# Two helices on a ribosomal protein: a walk along the uL22 interface

Our target is the large ribosomal subunit protein uL22 from bacteria, a protein that binds ribosomal RNA. The sequence shown may be one domain of it.

Target sequence: MEAKAKFTYIRQSPRKLRLVVDLVRGKGVQEALDCLKFQRKVGAVDVSKLIRSAVANALQKGGARADRLFVKTIMVDQAAIMKRFMPRAKGSASSIQKKLSHMTVVLDERI

Against it we set a minibinder of 63 residues, built around two helices that both touch the target.

Starting binder: DEELEELFMEFQEAAEDEFFEQVEQVPGDDIEELDRLFQQYTEFMEAAFEIFMEIEEEYEENQ

The predicted pose of the binder on its target:
């Protein structure tokens, strides 16, 4: 009884998101959401939304109980790099690179 | 011109915000649509920056 959710093109870098996902890997869903509630990082909101989406998917299948779900797998991948152009460096390849992220969570049931 | 540069930076921020708003409306597993949106945004911003640089260059020549 696995349930998945995936968010793509998240406006946070993989490095910052990985710090957050490491806090919740392996935890029960309620424990993970409680942990994320006290984090002040913007990435915590994205991870919380991802887990809630996966819970909703699990409940939609029927027979799943939210209090038995845990974070089996959670991964952060680097997505494309978004350029932000800096006009003050006229005529050069002057841009900064903003890394975007993909996140995938897999929830499963504990007995 | 610093005013032109500031205007471009505001334009770029608005375009970034619009892209992420569009992404939020698409299911995360619809990879083709999401990649299309990102490519569309990227091409749009590259073209916009090129046009901005041409305008700024013309403005300097007329000073």
């Amino acid at each position: 009884m696995e349930a998945k959710a995936k968010f793509t093109y998240i406006r946070q870098s993989p490095r910052k998101l990985r710090l957050v996902v490491d806090l919740v890997r392996g935890k029960g869903v309620q424990e993970a959401l409680d942990c994320l509630k006290f984090q002040r990082k913007v990435g915590a909101v994205d991870v919380s939304k991802l887990i809630r989406s996966a819970v909703a998917n699990a409940l939609q299948k029927g027979g799943a109980r939210a209090d038995r779900l845990f974070v089996k797998t959670i991964m952060v991948d680097q997505a494309a790099i978004m350029k932000r152009f800096m006009p003050r460096a006229k005529g050069s390849a002057s841009s900064i690179q903003k890394k975007l992220s993909h996140m995938t969570v897999v929830l499963d049931e504990r007995i | 011109d610093e005013e032109l540069e500031e205007l471009f930076m505001e334009f770029q921020e608005a375009a970034e915000d619009e892209f992420f708003e569009q992404v939020e409306q698409v299911p995360g597993d619809d990879i083709e649509e999401l990649d299309r949106l990102f490519q569309q945004y990227t091409e749009f911003m590259e073209a916009a920056f090129e046009i901005f640089m041409e305008i700024e260059e013309e403005y300097e020549e007329n000073q």

Every structure and every binding outcome I describe is a computer prediction; nothing here has been measured at the bench.

The site on uL22 combines strand residues K6, F7, A80 to F85, L100 and H102 with loop residues T8 to R11, P87 and R88. So the binder meets two things at once: greasy or aromatic surface, such as Y9, M82, F85 and L100, and positive charge, such as R11, K83, R84 and R88. Keep both in mind as we substitute residues one or two at a time, each mutant judged against the current lead.

## Helix 2 at F85, helix 1 at R84

We begin on helix 2 of the binder with M45K. By the model's reckoning, the M45K mutant is a far weaker binder than the current lead, so M45 stays. In the lead, M45 lies against the target's F85. With lysine there, the model finds no placement it trusts, so there are no new contacts to read. A likely reason is charge: lysine gives up a greasy contact and brings a positive group to a neighborhood that already holds K83 and R84.

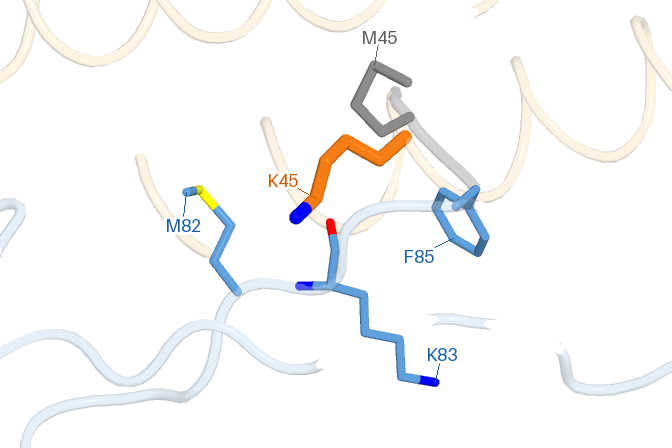
M45K, with the old side chain in gray, the new one in orange, and target residues M82, K83 and F85 in blue; the mutant is laid onto the earlier design's pose. Only one of the repeated predictions is pictured each time, with dashes for its possible hydrogen bonds; the discussion ignores those that don't recur across predictions.

Now to helix 1, and E13D. Binding with E13D is predicted to improve, and D13 joins the current lead. E13 makes a salt bridge with the target's R84, and D13 makes the same one. Aspartate carries the same negative charge on a shorter chain, which evidently still reaches. The other recorded change is that the binder's F19 now also touches M82. That may help, but the contacts don't fully account for the gain.

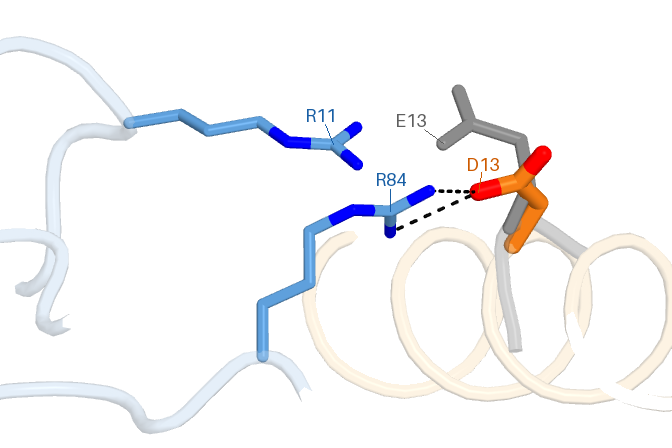
E13D on the binder, with target residues R11 and R84.

## The central patch: Y9, R11, M82 and L100

The next mutant carries two substitutions, F20Y on helix 1 and E46R on helix 2. The double mutant is predicted to lose a great deal of affinity for the target, and neither change is kept. F20 sits on R11, M82 and L100, near the middle of the interface, while E46 only grazes K83 and F85. In the mutant, neither new side chain has a reliable position. E46R swaps a negative charge for a positive one beside K83, and F20Y puts a polar hydroxyl into a greasy contact. Either could hurt, and this pair can't tell us which does.

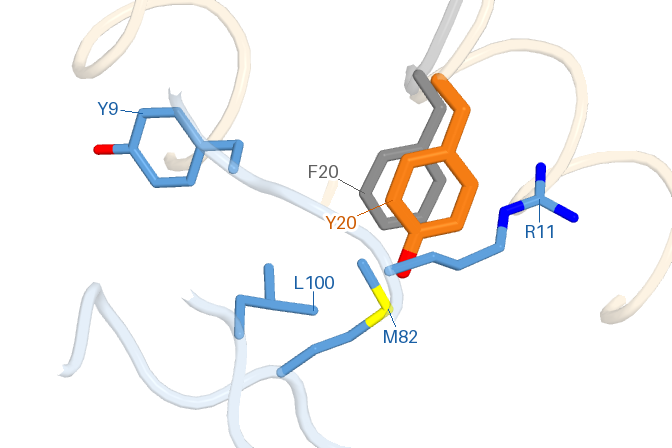
F20Y on the binder, with target residues Y9, R11, M82 and L100.

One residue back along helix 1 is F19, and the substitution is F19R. By the model's reckoning, this mutant is a far weaker binder than the current lead, so F19 remains. F19 covers Y9 and M82 on the target. With arginine, the predicted complex is too uncertain to assign contacts. The probable cost is the loss of an aromatic side chain from a greasy patch, with a positive charge added near the target's own R11.

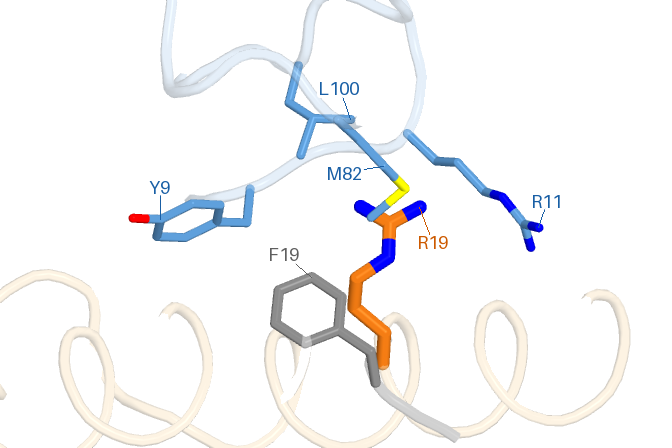
F19R laid onto the earlier design's pose, with target residues Y9, R11, M82 and L100.

Staying on helix 1, we take E16A and V23Q together. Binding with this pair is predicted to worsen, and the lead is unchanged. E16 forms salt bridges with both R11 and R84 and also touches M82; V23 rests on Y9. The model gives no dependable pose for the mutant. Alanine cannot form those salt bridges, and glutamine is a more polar partner for Y9 than valine. Both losses are plausible causes, but the two remain entangled.

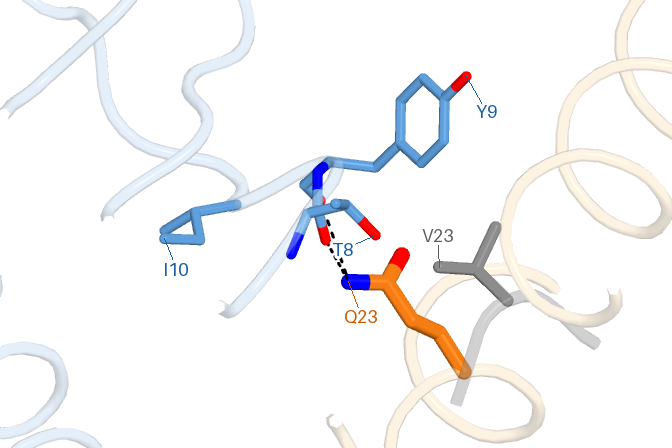
V23Q on the binder, with target residues T8, Y9 and I10.

Across on helix 2, the substitution is Y41P. The Y41P mutant is predicted to lose affinity by a wide margin, so Y41 stays. Y41 sits against M82 of the target, and after the change that contact can't be placed with any confidence. Here the backbone is the likely culprit: proline disrupts a helix when placed in its interior, so the damage may reach well beyond one side chain.

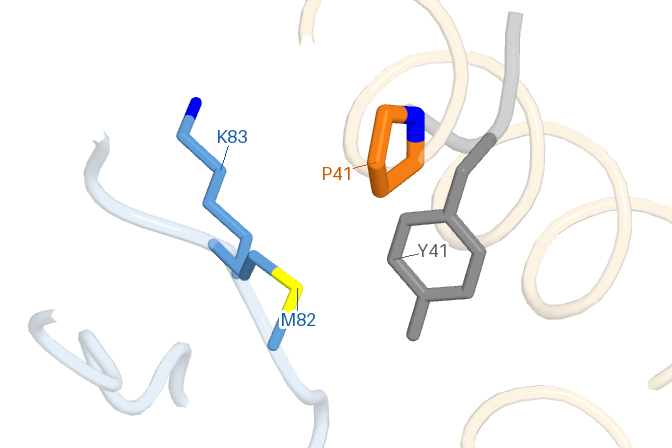
Y41P on the binder, with target residues M82 and K83.

## Around Y9 and T8, with a stop at P87

Back at position 23 on helix 1, we try V23K alone. By the model's reckoning, the V23K mutant is a weaker binder than the current lead, and valine is retained. This time the pose is readable. K23 still touches Y9, as V23 does, but nearby contacts rearrange: Q12 lets go of R84 and F20 of L100, while D35 gains a contact with Y9 and F38 one with L100. My inference is that a polar side chain suits this spot on Y9 less well than a greasy one, which would also fit the glutamine mutant.

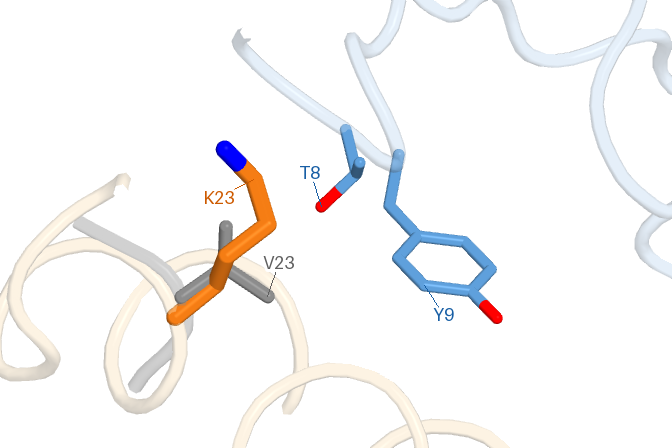
V23K, with the old binder laid onto the new pose and target residues T8 and Y9.

The next mutant pairs M9L with E24R, both on helix 1. Binding with the pair is predicted to improve, and L9 and R24 both enter the current lead. M9 touches M86 and P87; L9 keeps only P87. E24 has no lasting contact with the target, whereas R24's side chain hydrogen-bonds to the backbone of T8 and Y9. Those new bonds are an attractive explanation, but the two substitutions arrive together, so the credit can't yet be divided.

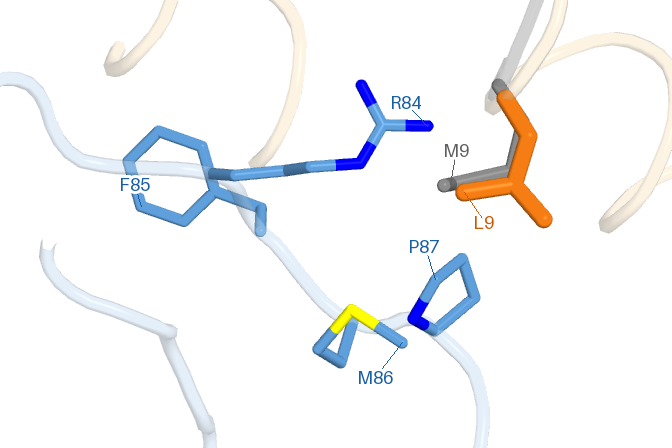
M9L on the binder, with target residues R84, F85, M86 and P87.

Positions 20 and 46 return with different residues, F20M and E46M. This double mutant is predicted to lose affinity for the target, and the lead keeps F20 and E46. The contacts look surprisingly healthy: M20 touches the same R11, M82 and L100 as F20 does, and M46 gains F85. However, R24 loses its hydrogen bonds to T8 and Y9, and L34 loses T8. Losing the aromatic ring at 20 or the negative charge at 46 could matter, but the contacts don't settle it.

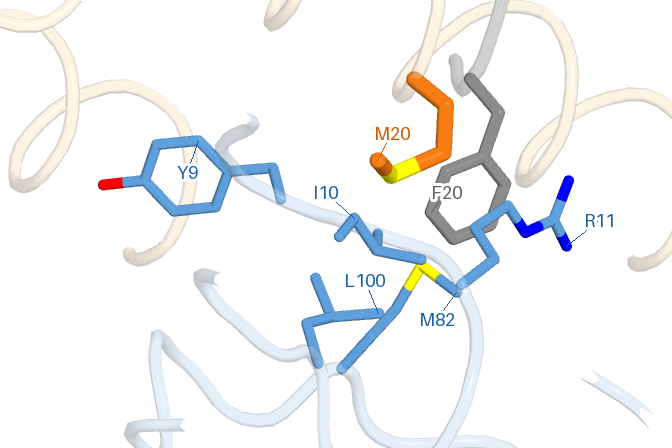
F20M on the binder, with target residues Y9, I10, R11, M82 and L100.

On helix 2, near the same loop, comes L34S. By the model's reckoning, the L34S mutant is a stronger binder than the current lead, so S34 is carried forward. L34 rests on T8 and Y9. S34 still touches Y9 but now hydrogen-bonds to T8, and F38 gains a contact with L100. The likely reason is polarity: threonine has a hydroxyl group, which serine can pair with and leucine can't.

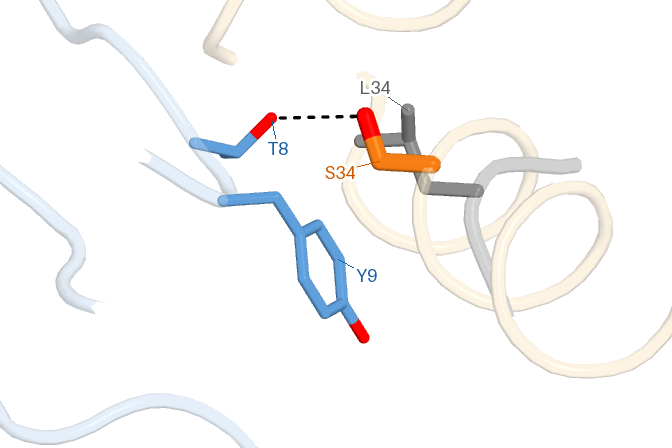
L34S on the binder, with target residues T8 and Y9.

## The F85 and P87 end

Farther along helix 2, we substitute F52Y. Binding with F52Y is predicted to hold at about the level of the current lead, which stays as it is. F52 rests on P87, and so does Y52. Both side chains are aromatic, and the added hydroxyl apparently neither helps nor harms.

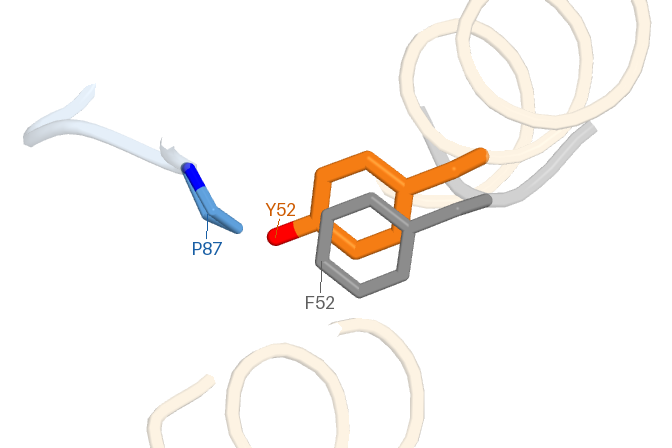
F52Y on the binder, with target residue P87.

Now a pair spanning both helices, Q12K and S34L. The double mutant is predicted to lose affinity heavily, and the lead retains Q12 and S34. Q12 touches R84 and F85 and hydrogen-bonds to the backbone of F85; S34 has its bond to T8. Neither replacement can be placed reliably. Yet leucine at 34 was part of an earlier lead with a readable interface, so Q12K probably does most of the damage. It puts a positive charge beside R84 and near K83.

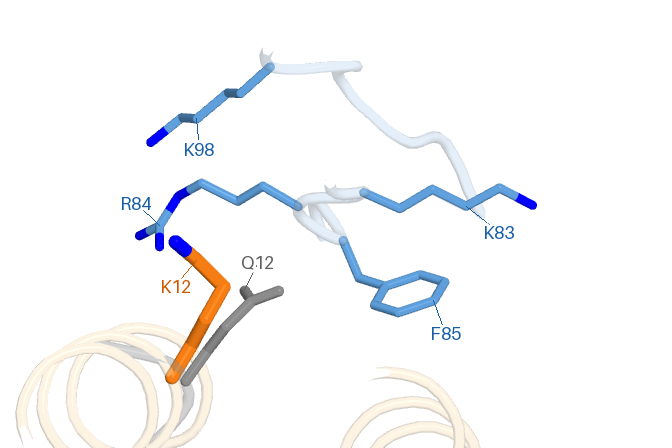
Q12K laid onto the earlier design's pose, with target residues K83, R84, F85 and K98.

Near the start of helix 1, the substitution is F8R. By the model's reckoning, the F8R mutant is a far weaker binder than the current lead, so phenylalanine stays. In this lead F8 sits on F85; R8 touches P87 instead. Meanwhile L9 loses P87, and R24 loses its bonds to T8 and Y9. Exchanging an aromatic side chain for a positive one, close to R84 and R88, is a reasonable explanation.

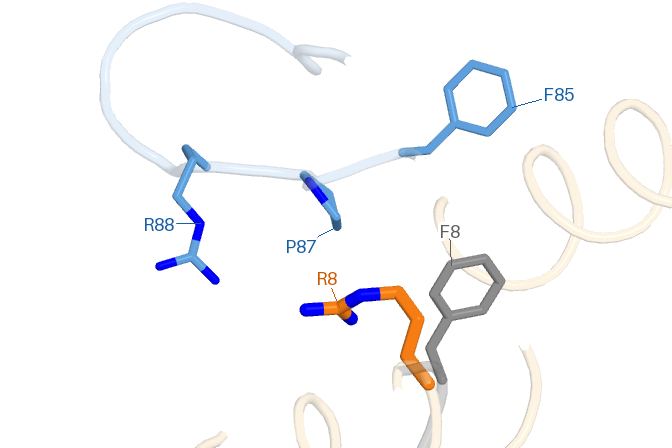
F8R on the binder, with target residues F85, P87 and R88.

## The far end of helix 2, and back to T8

Toward the end of helix 2 we change I51N and I55A together. Binding with this pair is predicted to hold about level, and the lead doesn't change. Neither isoleucine has a steady contact with the target, and neither do N51 and A55. The binder's E60 picks up K90, with no evident benefit.

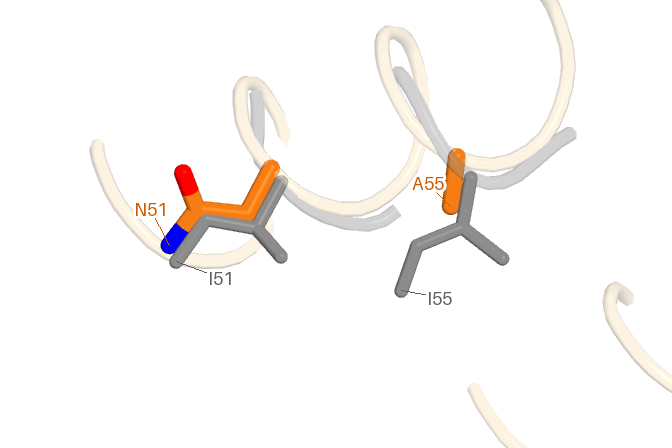
I51N and I55A on the binder, with no target residue close enough to be drawn.

Between them in sequence lies M53, and the substitution is M53Q. This mutant is predicted to keep roughly the affinity of the current lead, which again stands. Neither M53 nor Q53 touches the target steadily, so little change at the interface is what we would expect.

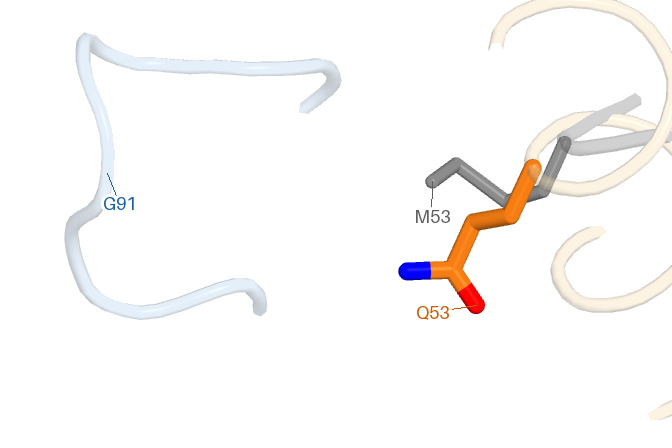
M53Q on the binder, with target residue G91.

Finally, we return to helix 1 for R24K. By the model's reckoning, the R24K mutant is about as good a binder as the current lead, and R24 is retained. R24 bonds to the backbone of T8 and Y9, while K24 has no steady contact at all. So those bonds seem to contribute little by themselves. Lysine does keep the positive charge, so charge at 24 may still matter, as may M9L, which arrived alongside E24R.

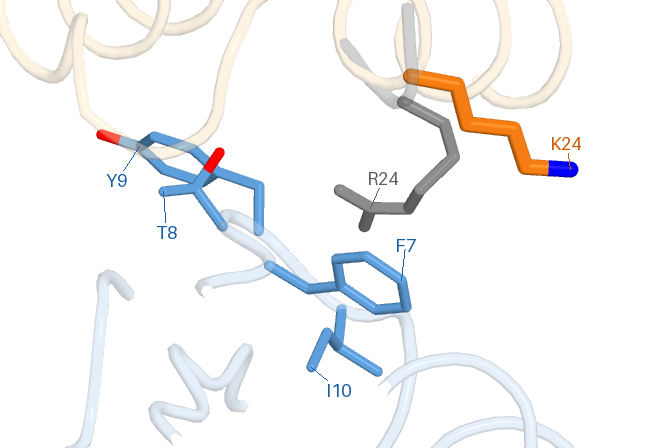
R24K on the binder, with target residues F7, T8, Y9 and I10.

The best design overall is therefore the lead carrying E13D, M9L, E24R and L34S. It is predicted to bind far better than the starting binder, through a confidently modelled interface.

Final binder: DEELEELFLEFQDAAEDEFFEQVRQVPGDDIEESDRLFQQYTEFMEAAFEIFMEIEEEYEENQ

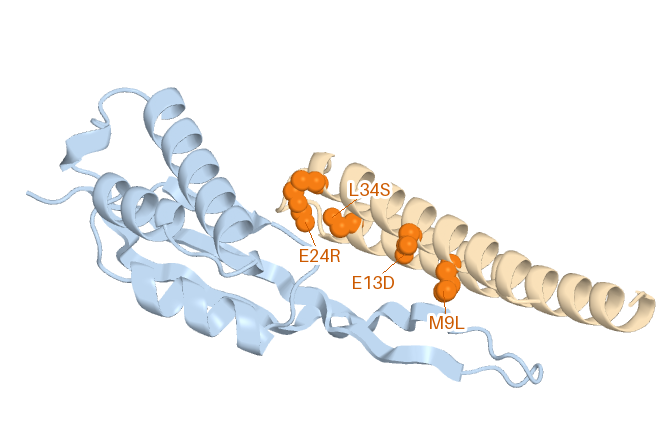
The whole final complex, with the target in pale blue, the binder in pale orange, and the side chains that differ from the start as orange spheres.

## What this site wants from a binder

The predictions favor a greasy core on the binder. Aromatic residues at 8 and 19 cover F85, Y9 and M82, and arginine at either is predicted to be very costly. Phenylalanine at 20 also looks worth keeping, though both of its mutants carried a change at 46 as well. Position 45 favors methionine over lysine against F85, and 23 favors valine over lysine against Y9. At 52, either phenylalanine or tyrosine serves against P87.

Around that core, the target's arginines call for negative charge. Aspartate at 13 is predicted to beat glutamate opposite R84, and E16, which reaches R11 and R84, is probably worth keeping, though it was tested only alongside V23Q. At 12, uncharged glutamine suits R84 and F85, and lysine there is the likely cause of a large loss. Beside T8, serine at 34 is favored over leucine.

What should we avoid? Positive charge pressed against the R84 and F85 region, and proline inside helix 2. Positive charge isn't barred everywhere, since arginine and lysine do equally well at 24. Positions 51, 53 and 55, which don't touch the target, tolerate the changes tried here and offer little leverage on predicted binding.